The target was a NIPSNAP family protein from Actinomycetes.

Target sequence: MSSYELRIYDAVPGRMADLCSRFREHTLELFTEHGIESLGYWVDAQDANRLVYLLRHSDAEASWASFKDDERWLAVKAASEQSGPLTTGITSMFLTPTAFSSMQ

Starting minibinder sequence: SEIVEKLEKVIEKAKEEGEPKWARLATVLLKYFKGAEMTEEEKKIIERLAKSGLLDIALKVVIAAYNR

Structure prediction before any mutation:
């Protein structure tokens, strides 16, 4: 059964480009390999430092556990944050579709 | 070699600090650079890192943890 997850990354001022590069160059592919489907990635129209994205999971707990344990992710995250964190906050919200949603 | 000595220190420190993921990564890198025998799971880790172009990055970040 599919579940959806809305995620919000608040980038440290000056680090948004690095955050986006990490997603583009590494995270999206790793998500796919771990069964995490990317549905879309957006920047908040009122806050250029806020990345918003939507994921679909068949098994979110298993997918996140395997993703977080991946040696490639461990290396990439550490490398990207050697000069300090990329984000000041991360929000996660798990969602189920309503009957009127086109995504089921 | 200097890389091997650094990796051995990383493994010891990661185990002391309760960081099993870092200890595992450092151990696999150590075996790879020494040419030591590796399990199939360890070989797969190296293969994934190499295919993704992340082998040098992984070595750098693991060693940097103990060169500060």
């Amino acid at each position: 059964m599919s579940s959806y997850e809305l995620r919000i990354y608040d980038a440290v001022p000056g680090r948004m480009a690095d955050l986006c590069s990490r997603f583009r160059e590494h995270t999206l592919e790793l998500f796919t390999e771990h069964g995490i489907e990317s549905l879309g990635y957006w920047v908040d129209a009122q806050d250029a430092n806020r990345l918003v994205y939507l994921l679909r999971h068949s098994d979110a707990e298993a997918s996140w556990a395997s993703f977080k344990d991946d040696e490639r992710w461990l290396a990439v995250k550490a490398a990207s944050e050697q000069s300090g964190p990329l984000t000041t906050g991360i929000t996660s919200m798990f969602l189920t579709p309503t009957a009127f949603s086109s995504m089921q | 070699s200097e890389i091997v000595e650094k990796l051995e220190k990383v493994i010891e420190k990661a185990k002391e600090e309760g960081e099993p993921k870092w200890a595992r990564l450092a151990t696999v890198l150590l075996k790879y650079f020494k040419g030591a025998e590796m399990t199939e799971e360890e070989k797969k880790i190296i293969e994934r890192l190499a295919k993704s172009g992340l082998l040098d990055i992984a070595l750098k970040v693991v060693i940097a943890a103990y060169n500060r």

All structures and binding outcomes were computed from models of the complex, not measured.

## Mutant 1

The binder received p.Ser52Thr + p.Leu54Phe + p.Lys60Glu. Ser52 had grazed target Arg72, Leu54 had rested against Arg72 and Val76, and Lys60 had no stable partner. The mutant was predicted to bind far less potently than the starting design, the first incumbent. No reliable pose emerged, leaving the cause unresolved.

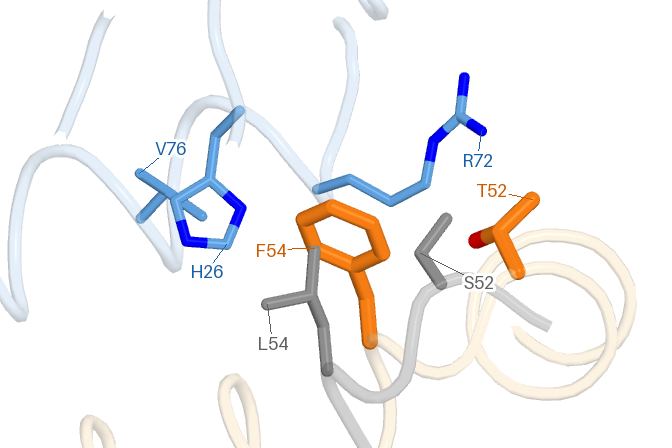
Binder p.Leu54Phe + p.Ser52Thr near target His26, Arg72 and Val76, with old side chains gray, new ones orange and target residues blue. Here and below, any dashes link polar atoms that lie close in one sampled model; a bond that most other predictions lack is treated as absent in the text.

## Mutant 2

In p.Arg48Lys + p.Leu54Phe + p.Ile57Val, Leu54 changed alongside Ile57, which had touched target Ala75, and Arg48, which had formed a salt bridge with Glu71 while lying against the like-charged Arg72. Predicted affinity went down sharply. The pose was uncertain, even though lysine preserved the positive charge.

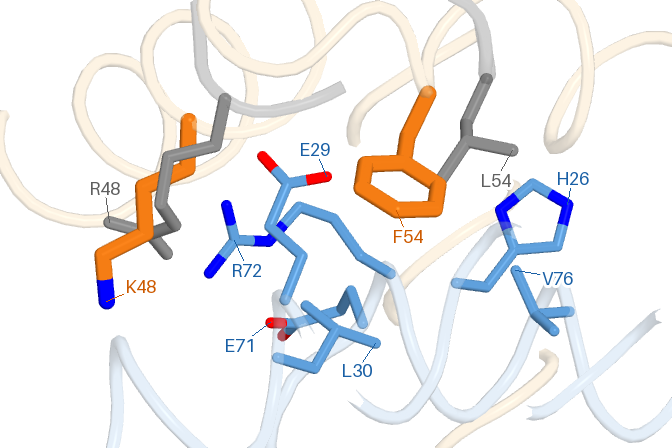
Binder p.Leu54Phe + p.Arg48Lys near target Glu71, Arg72 and Val76.

## Mutant 3

Before p.Ile45Val + p.Leu49Glu + p.Leu54Tyr, Ile45 had contacted target Glu71, and both leucines had met Arg72. The modeled hold loosened greatly. No dependable complex resulted, although glutamate could in principle pair with arginine.

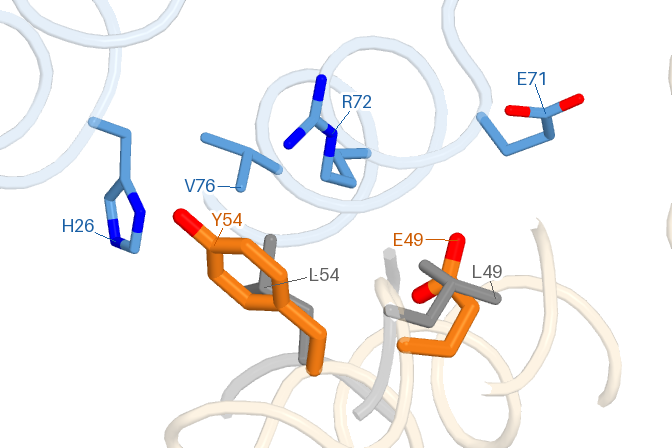
Binder p.Leu54Tyr + p.Leu49Glu, overlaid on the earlier pose, near target Glu71, Arg72 and Val76.

## Mutant 4

The replacements p.Arg24Phe + p.Arg48Val + p.Leu49Tyr included Arg24, which had formed salt bridges with target Asp69 and Glu71 and a hydrogen bond to the Asp69 backbone. The prediction put binding far down. The binder could not be placed reliably, perhaps because both arginines facing this acidic patch were gone.

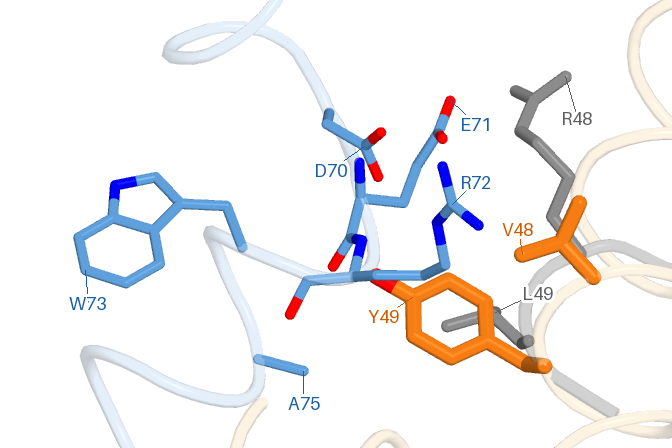
Binder p.Arg48Val + p.Leu49Tyr, overlaid on the earlier pose, near target Glu71 and Arg72.

## Mutant 5

The set p.Ile45Tyr + p.Arg48Tyr + p.Ser52Thr altered the face of the binder's third helix that had met target Glu71 and Arg72. Computed affinity fell steeply relative to the incumbent. The pose was unresolved, with lost charge and added bulk both plausible causes.

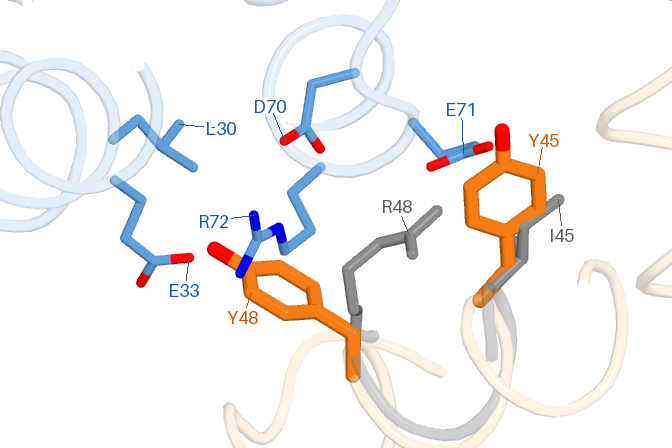
Binder p.Arg48Tyr + p.Ile45Tyr, overlaid on the earlier pose, near target Glu71 and Arg72.

## Mutant 6

Before p.Leu25Ala + p.Leu49Lys + p.Ala58Val, Leu25 had leaned on target Glu71 and Leu74, Leu49 had met Arg72, and Ala58 had brushed Ala75. The models suggested a much less potent binder. No trustworthy pose remained; alanine may have covered too little surface, or lysine may have repelled Arg72.

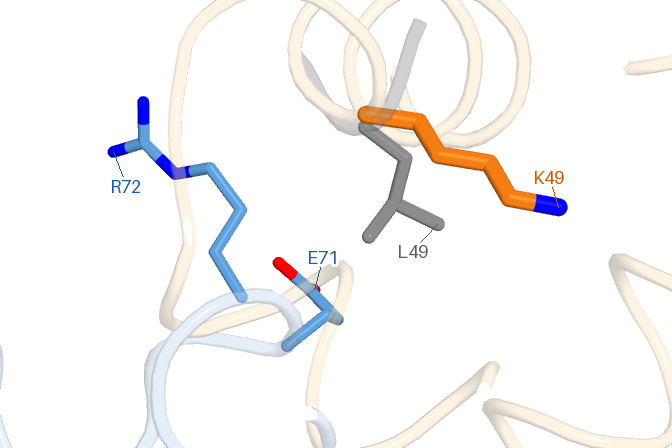
Binder p.Leu49Lys, overlaid on the earlier pose, near target Glu71 and Arg72.

## Mutant 7

In p.Trp22Lys + p.Ala64Gln, the original tryptophan had covered target Leu74 and Ala78, and the alanine had just reached Gln82. Predicted affinity went down. Gln64 hydrogen-bonded to Gln82, but Lys22 found no lasting partner, while Arg24 lost its backbone bond and Val61 its Ala75 contact. The new polar bond probably could not offset uncovering a hydrophobic patch.

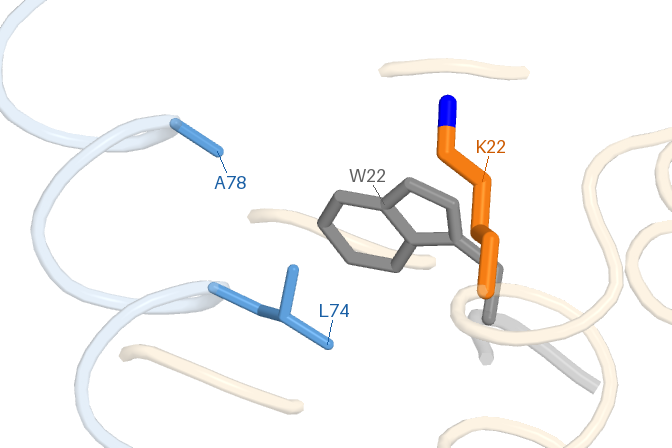
Binder p.Trp22Lys near target Leu74 and Ala78.

## Mutant 8

The pair p.Ile57Leu + p.Ala65Ile lay in the binder's fourth helix, where Ile57 had touched target Ala75 and Ala65 had made no consistent contact. The predicted hold tightened, and this became the incumbent. Leu57 met Val76 and Ala79, Ile65 grazed Ala78, and Ser52 gained a hydrogen bond to Arg72. Leucine, branching farther from the backbone, may have fitted this nonpolar surface better, although neither replacement was tested alone.

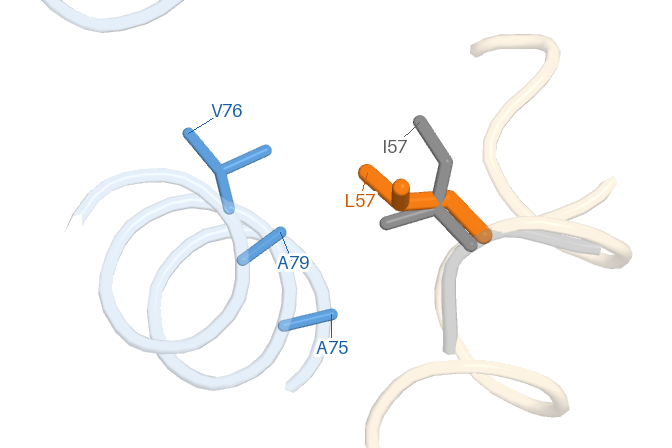
Binder p.Ile57Leu near target Ala75, Val76 and Ala79.

## Mutant 9

The replacements p.Ile45Ser + p.Leu54Tyr changed residues that had rested on target Glu71 and on Arg72 and Val76, respectively. Binding was predicted to be down. Ser45 hydrogen-bonded to Glu71, and Tyr54 kept leucine's contacts while touching and hydrogen-bonding to His26. However, Ser52 lost its bond to Arg72 and Leu57 shifted from Ala79 toward Ala75, suggesting that the new bonds cost some neighboring fit.

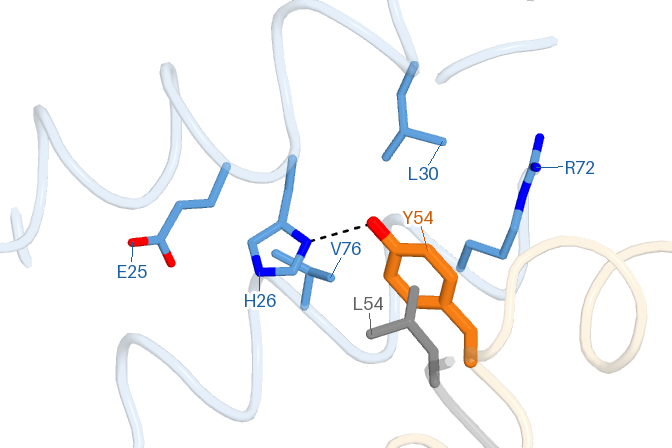
Binder p.Leu54Tyr near target His26, Arg72 and Val76.

## Mutant 10

With p.Arg24Tyr + p.Leu54Ile, the binder exchanged an arginine paired with target Asp69 and Glu71, and the leucine beside Arg72 and Val76. Modeled affinity fell far below the incumbent's. Ile54 retained those neighbors and added His26, whereas Tyr24 engaged nothing steadily. Lost charge near the acidic patch was a plausible, unisolated cause.

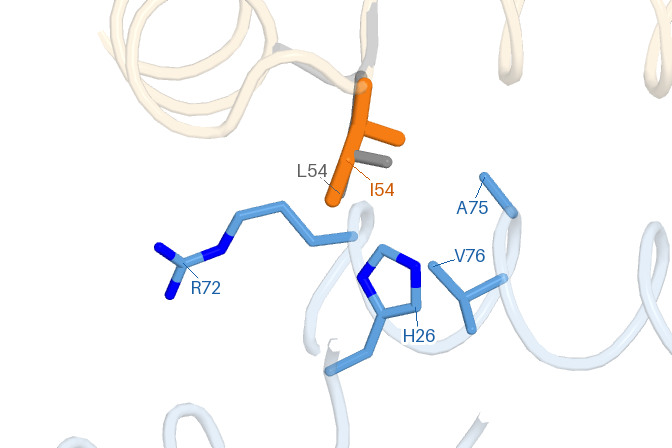
Binder p.Leu54Ile near target His26, Arg72 and Val76.

## Mutant 11

Of the residues changed by p.Leu30Tyr + p.Phe33Tyr + p.Ile45Ala, only Ile45 had consistently touched the target, at Glu71. The mutant was predicted to be more potent and became the incumbent. Ala45 still met Glu71, now joined by Leu49, while neither tyrosine engaged the target. Arg24's salt bridge and Leu25's contact with Glu71 disappeared, as did Val61's contact with Ala75. The smaller alanine may have let the third helix settle differently, but the contacts did not clearly explain the gain.

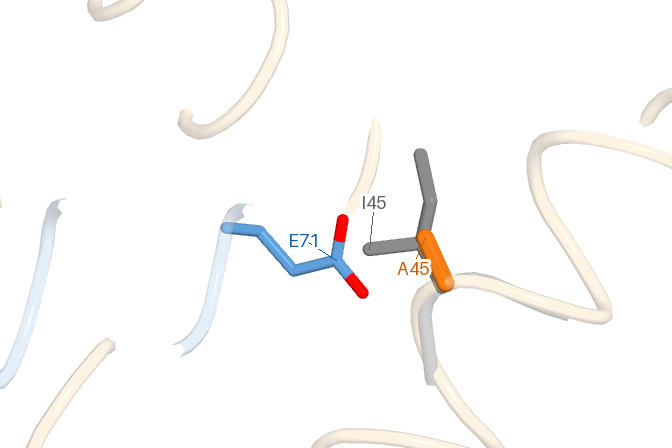
Binder p.Ile45Ala near target Glu71.

## Mutant 12

The set p.Val10Ala + p.Ile11Val + p.Tyr66Phe affected residues in the binder's first and fourth helices that lacked stable target contacts. Predicted affinity went up, and all three were carried forward. The new residues also stayed off the interface, so any benefit was presumably indirect.

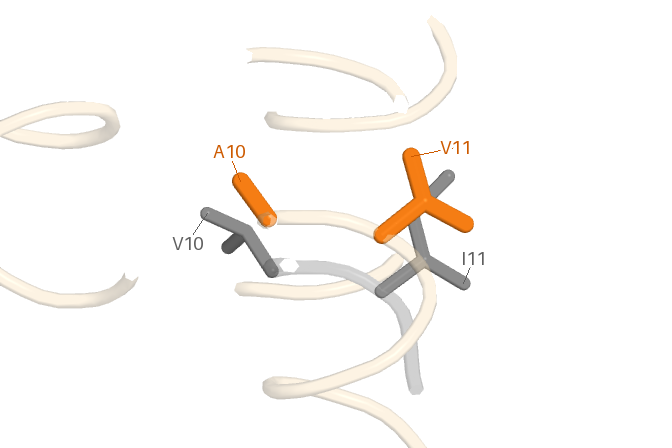
Binder p.Val10Ala + p.Ile11Val, with no target residue close enough to draw.

## Mutant 13

Before p.Arg24Ala + p.Leu25Glu + p.Ile65Gln, Arg24 now only skimmed target Asp69, Leu25 lay against Leu74, and Ile65 grazed Ala78. The computed hold loosened greatly. Ala24 and Gln65 had no regular partners, and Glu25 lay against Glu71 instead of Leu74. Trading hydrophobic contact for adjacent negative charges probably contributed.

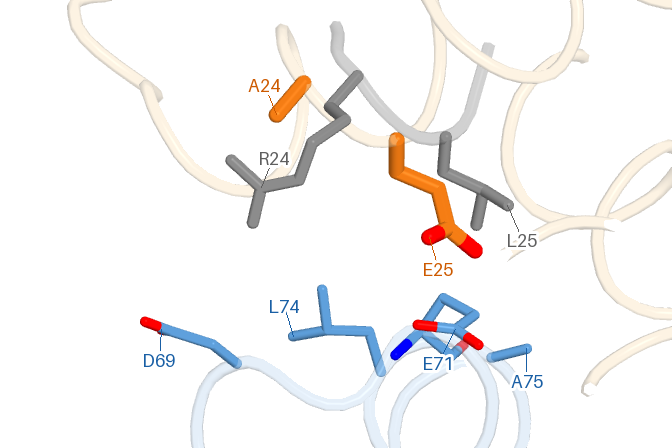
Binder p.Leu25Glu + p.Arg24Ala near target Asp69, Glu71 and Leu74.

## Mutant 14

The replacements p.Lys21Tyr + p.Arg48Glu + p.Leu49Val changed two residues lying against target Glu71 and Arg72, plus Lys21, which had hydrogen-bonded to the Lys68 backbone and now formed a salt bridge with Asp69. The forecast put binding far down. No credible pose was found, possibly because both salt bridges were forfeited and Glu48 could repel Glu71.

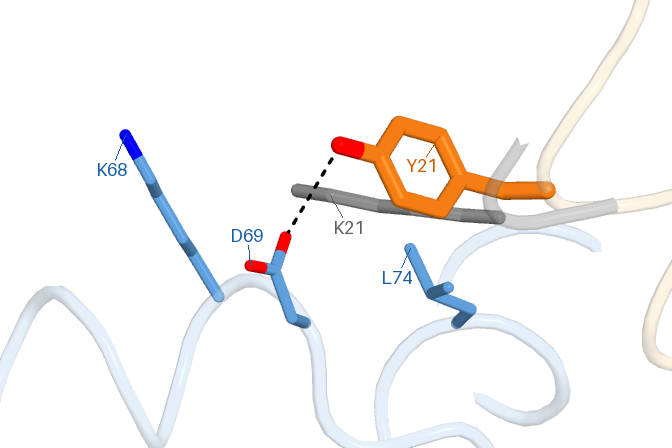
Binder p.Lys21Tyr near target Lys68, Asp69 and Leu74.

## Mutant 15

The pair p.Arg48Thr + p.Leu54Phe replaced two residues flanking target Arg72, one also paired with Glu71. Predicted affinity fell steeply. The pose was again uncertain; threonine lacked arginine's reach and charge, but its effect could not be separated from phenylalanine's.

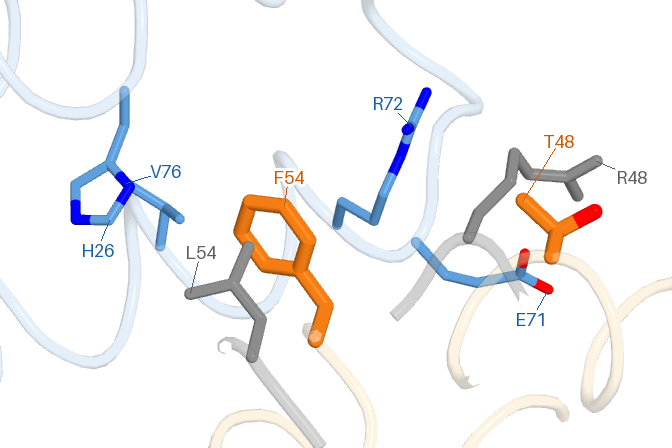
Binder p.Leu54Phe + p.Arg48Thr near target Glu71, Arg72 and Val76.

## Mutant 16

Before p.Lys21Gln + p.Ala45Leu, the lysine had engaged target Lys68 and Asp69, and the alanine had touched Glu71. The binder was modeled as far less potent. Gln21 kept the backbone hydrogen bond and reached Leu74 but lost the salt bridge. Leu45 met Glu71, while Leu25, Leu49 and Leu57 lost contact with Leu74, Glu71 and Val76, respectively, despite gains around Ala75 and Ala78. Missing charge, added bulk or both may have been responsible.

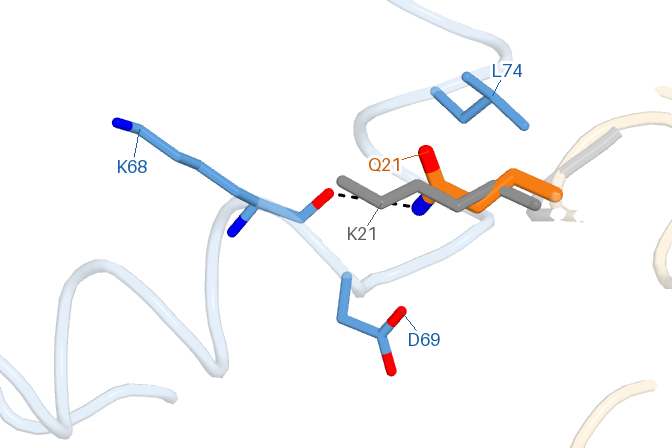
Binder p.Lys21Gln near target Lys68, Asp69 and Leu74.

## Mutant 17

In p.Leu54Met + p.Ile65Pro, the outgoing leucine had contacted target Arg72 and Val76, and the isoleucine had brushed Ala78. Predicted affinity went down. Met54 kept those contacts and added His26, while Pro65 made none reliably. Lys21 and Val61 gained contacts, but Trp22 and Leu25 left Leu74. Losing that hydrophobic cover, or distorting the helix with proline, could explain the decline.

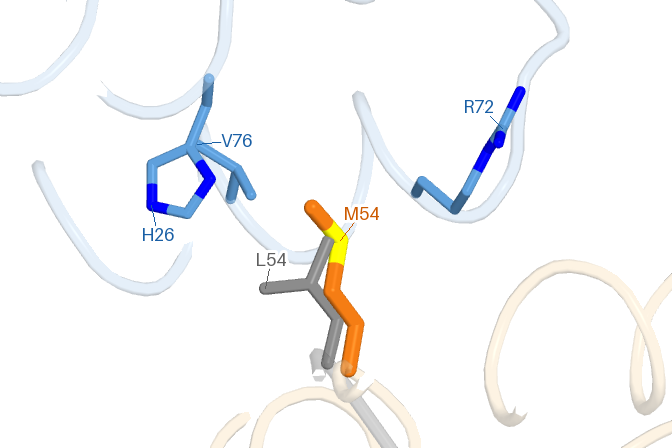
Binder p.Leu54Met near target His26, Arg72 and Val76.

## Mutant 18

The set p.Arg48Tyr + p.Leu49Lys + p.Ala58Met changed two neighbors of target Glu71 and Arg72 and an alanine skimming Ala75. The expected hold loosened greatly. The binder could not be positioned with confidence; removing the salt bridge and introducing lysine beside Arg72 were plausible causes.

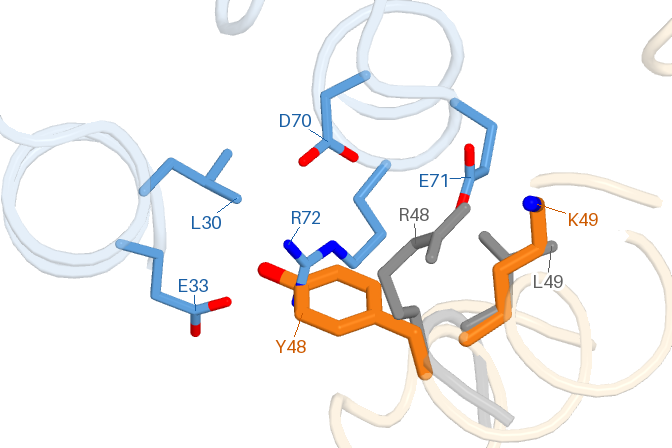
Binder p.Arg48Tyr + p.Leu49Lys, overlaid on the earlier pose, near target Glu71 and Arg72.

## Final design and target preferences

Mutant 12, which also carried the replacements of mutants 8 and 11, was best overall. It had a confidently modeled interface and was predicted to bind far better than the start.

Final sequence: SEIVEKLEKAVEKAKEEGEPKWARLATVLYKYYKGAEMTEEEKKAIERLAKSGLLDLALKVVIAIFNR

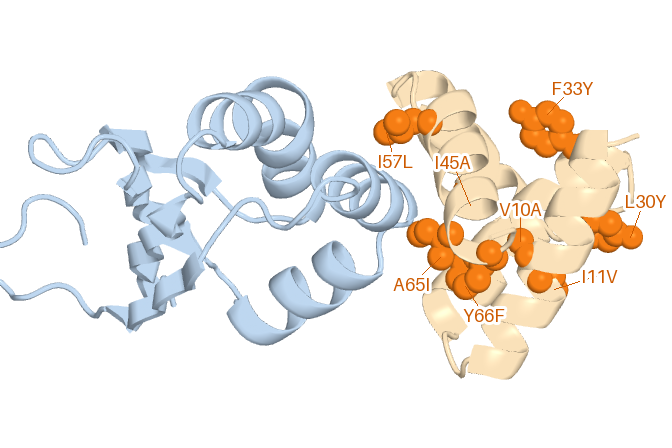
The final complex, with target pale blue, binder pale orange and side chains differing from the start as orange spheres.

Because replacements always came in groups, individual preferences remained inferences. The predictions favored positive charge facing the target's acidic residues, with binder Lys21 at Asp69 and Arg48 at Glu71. Arg24 also appeared worth keeping despite its faded contacts. Around target Glu71 and Arg72, they favored a small Ala45, a nonpolar Leu49 and a hydrogen-bonding Ser52. Every mutant that altered Arg48 or Leu49 lacked a reliable pose.

Along the target's nonpolar stretch, the predictions favored hydrophobic cover: binder Trp22 and Leu25 over Leu74, Trp22 over Ala78, Leu54 and Leu57 over Val76, and Leu57 and Val61 over Ala79. They disfavored charged residues at binder positions 22, 25 and 49, bulk at 45 and every tested alternative to Leu54. New contacts with target His26 or Gln82 never accompanied a predicted gain.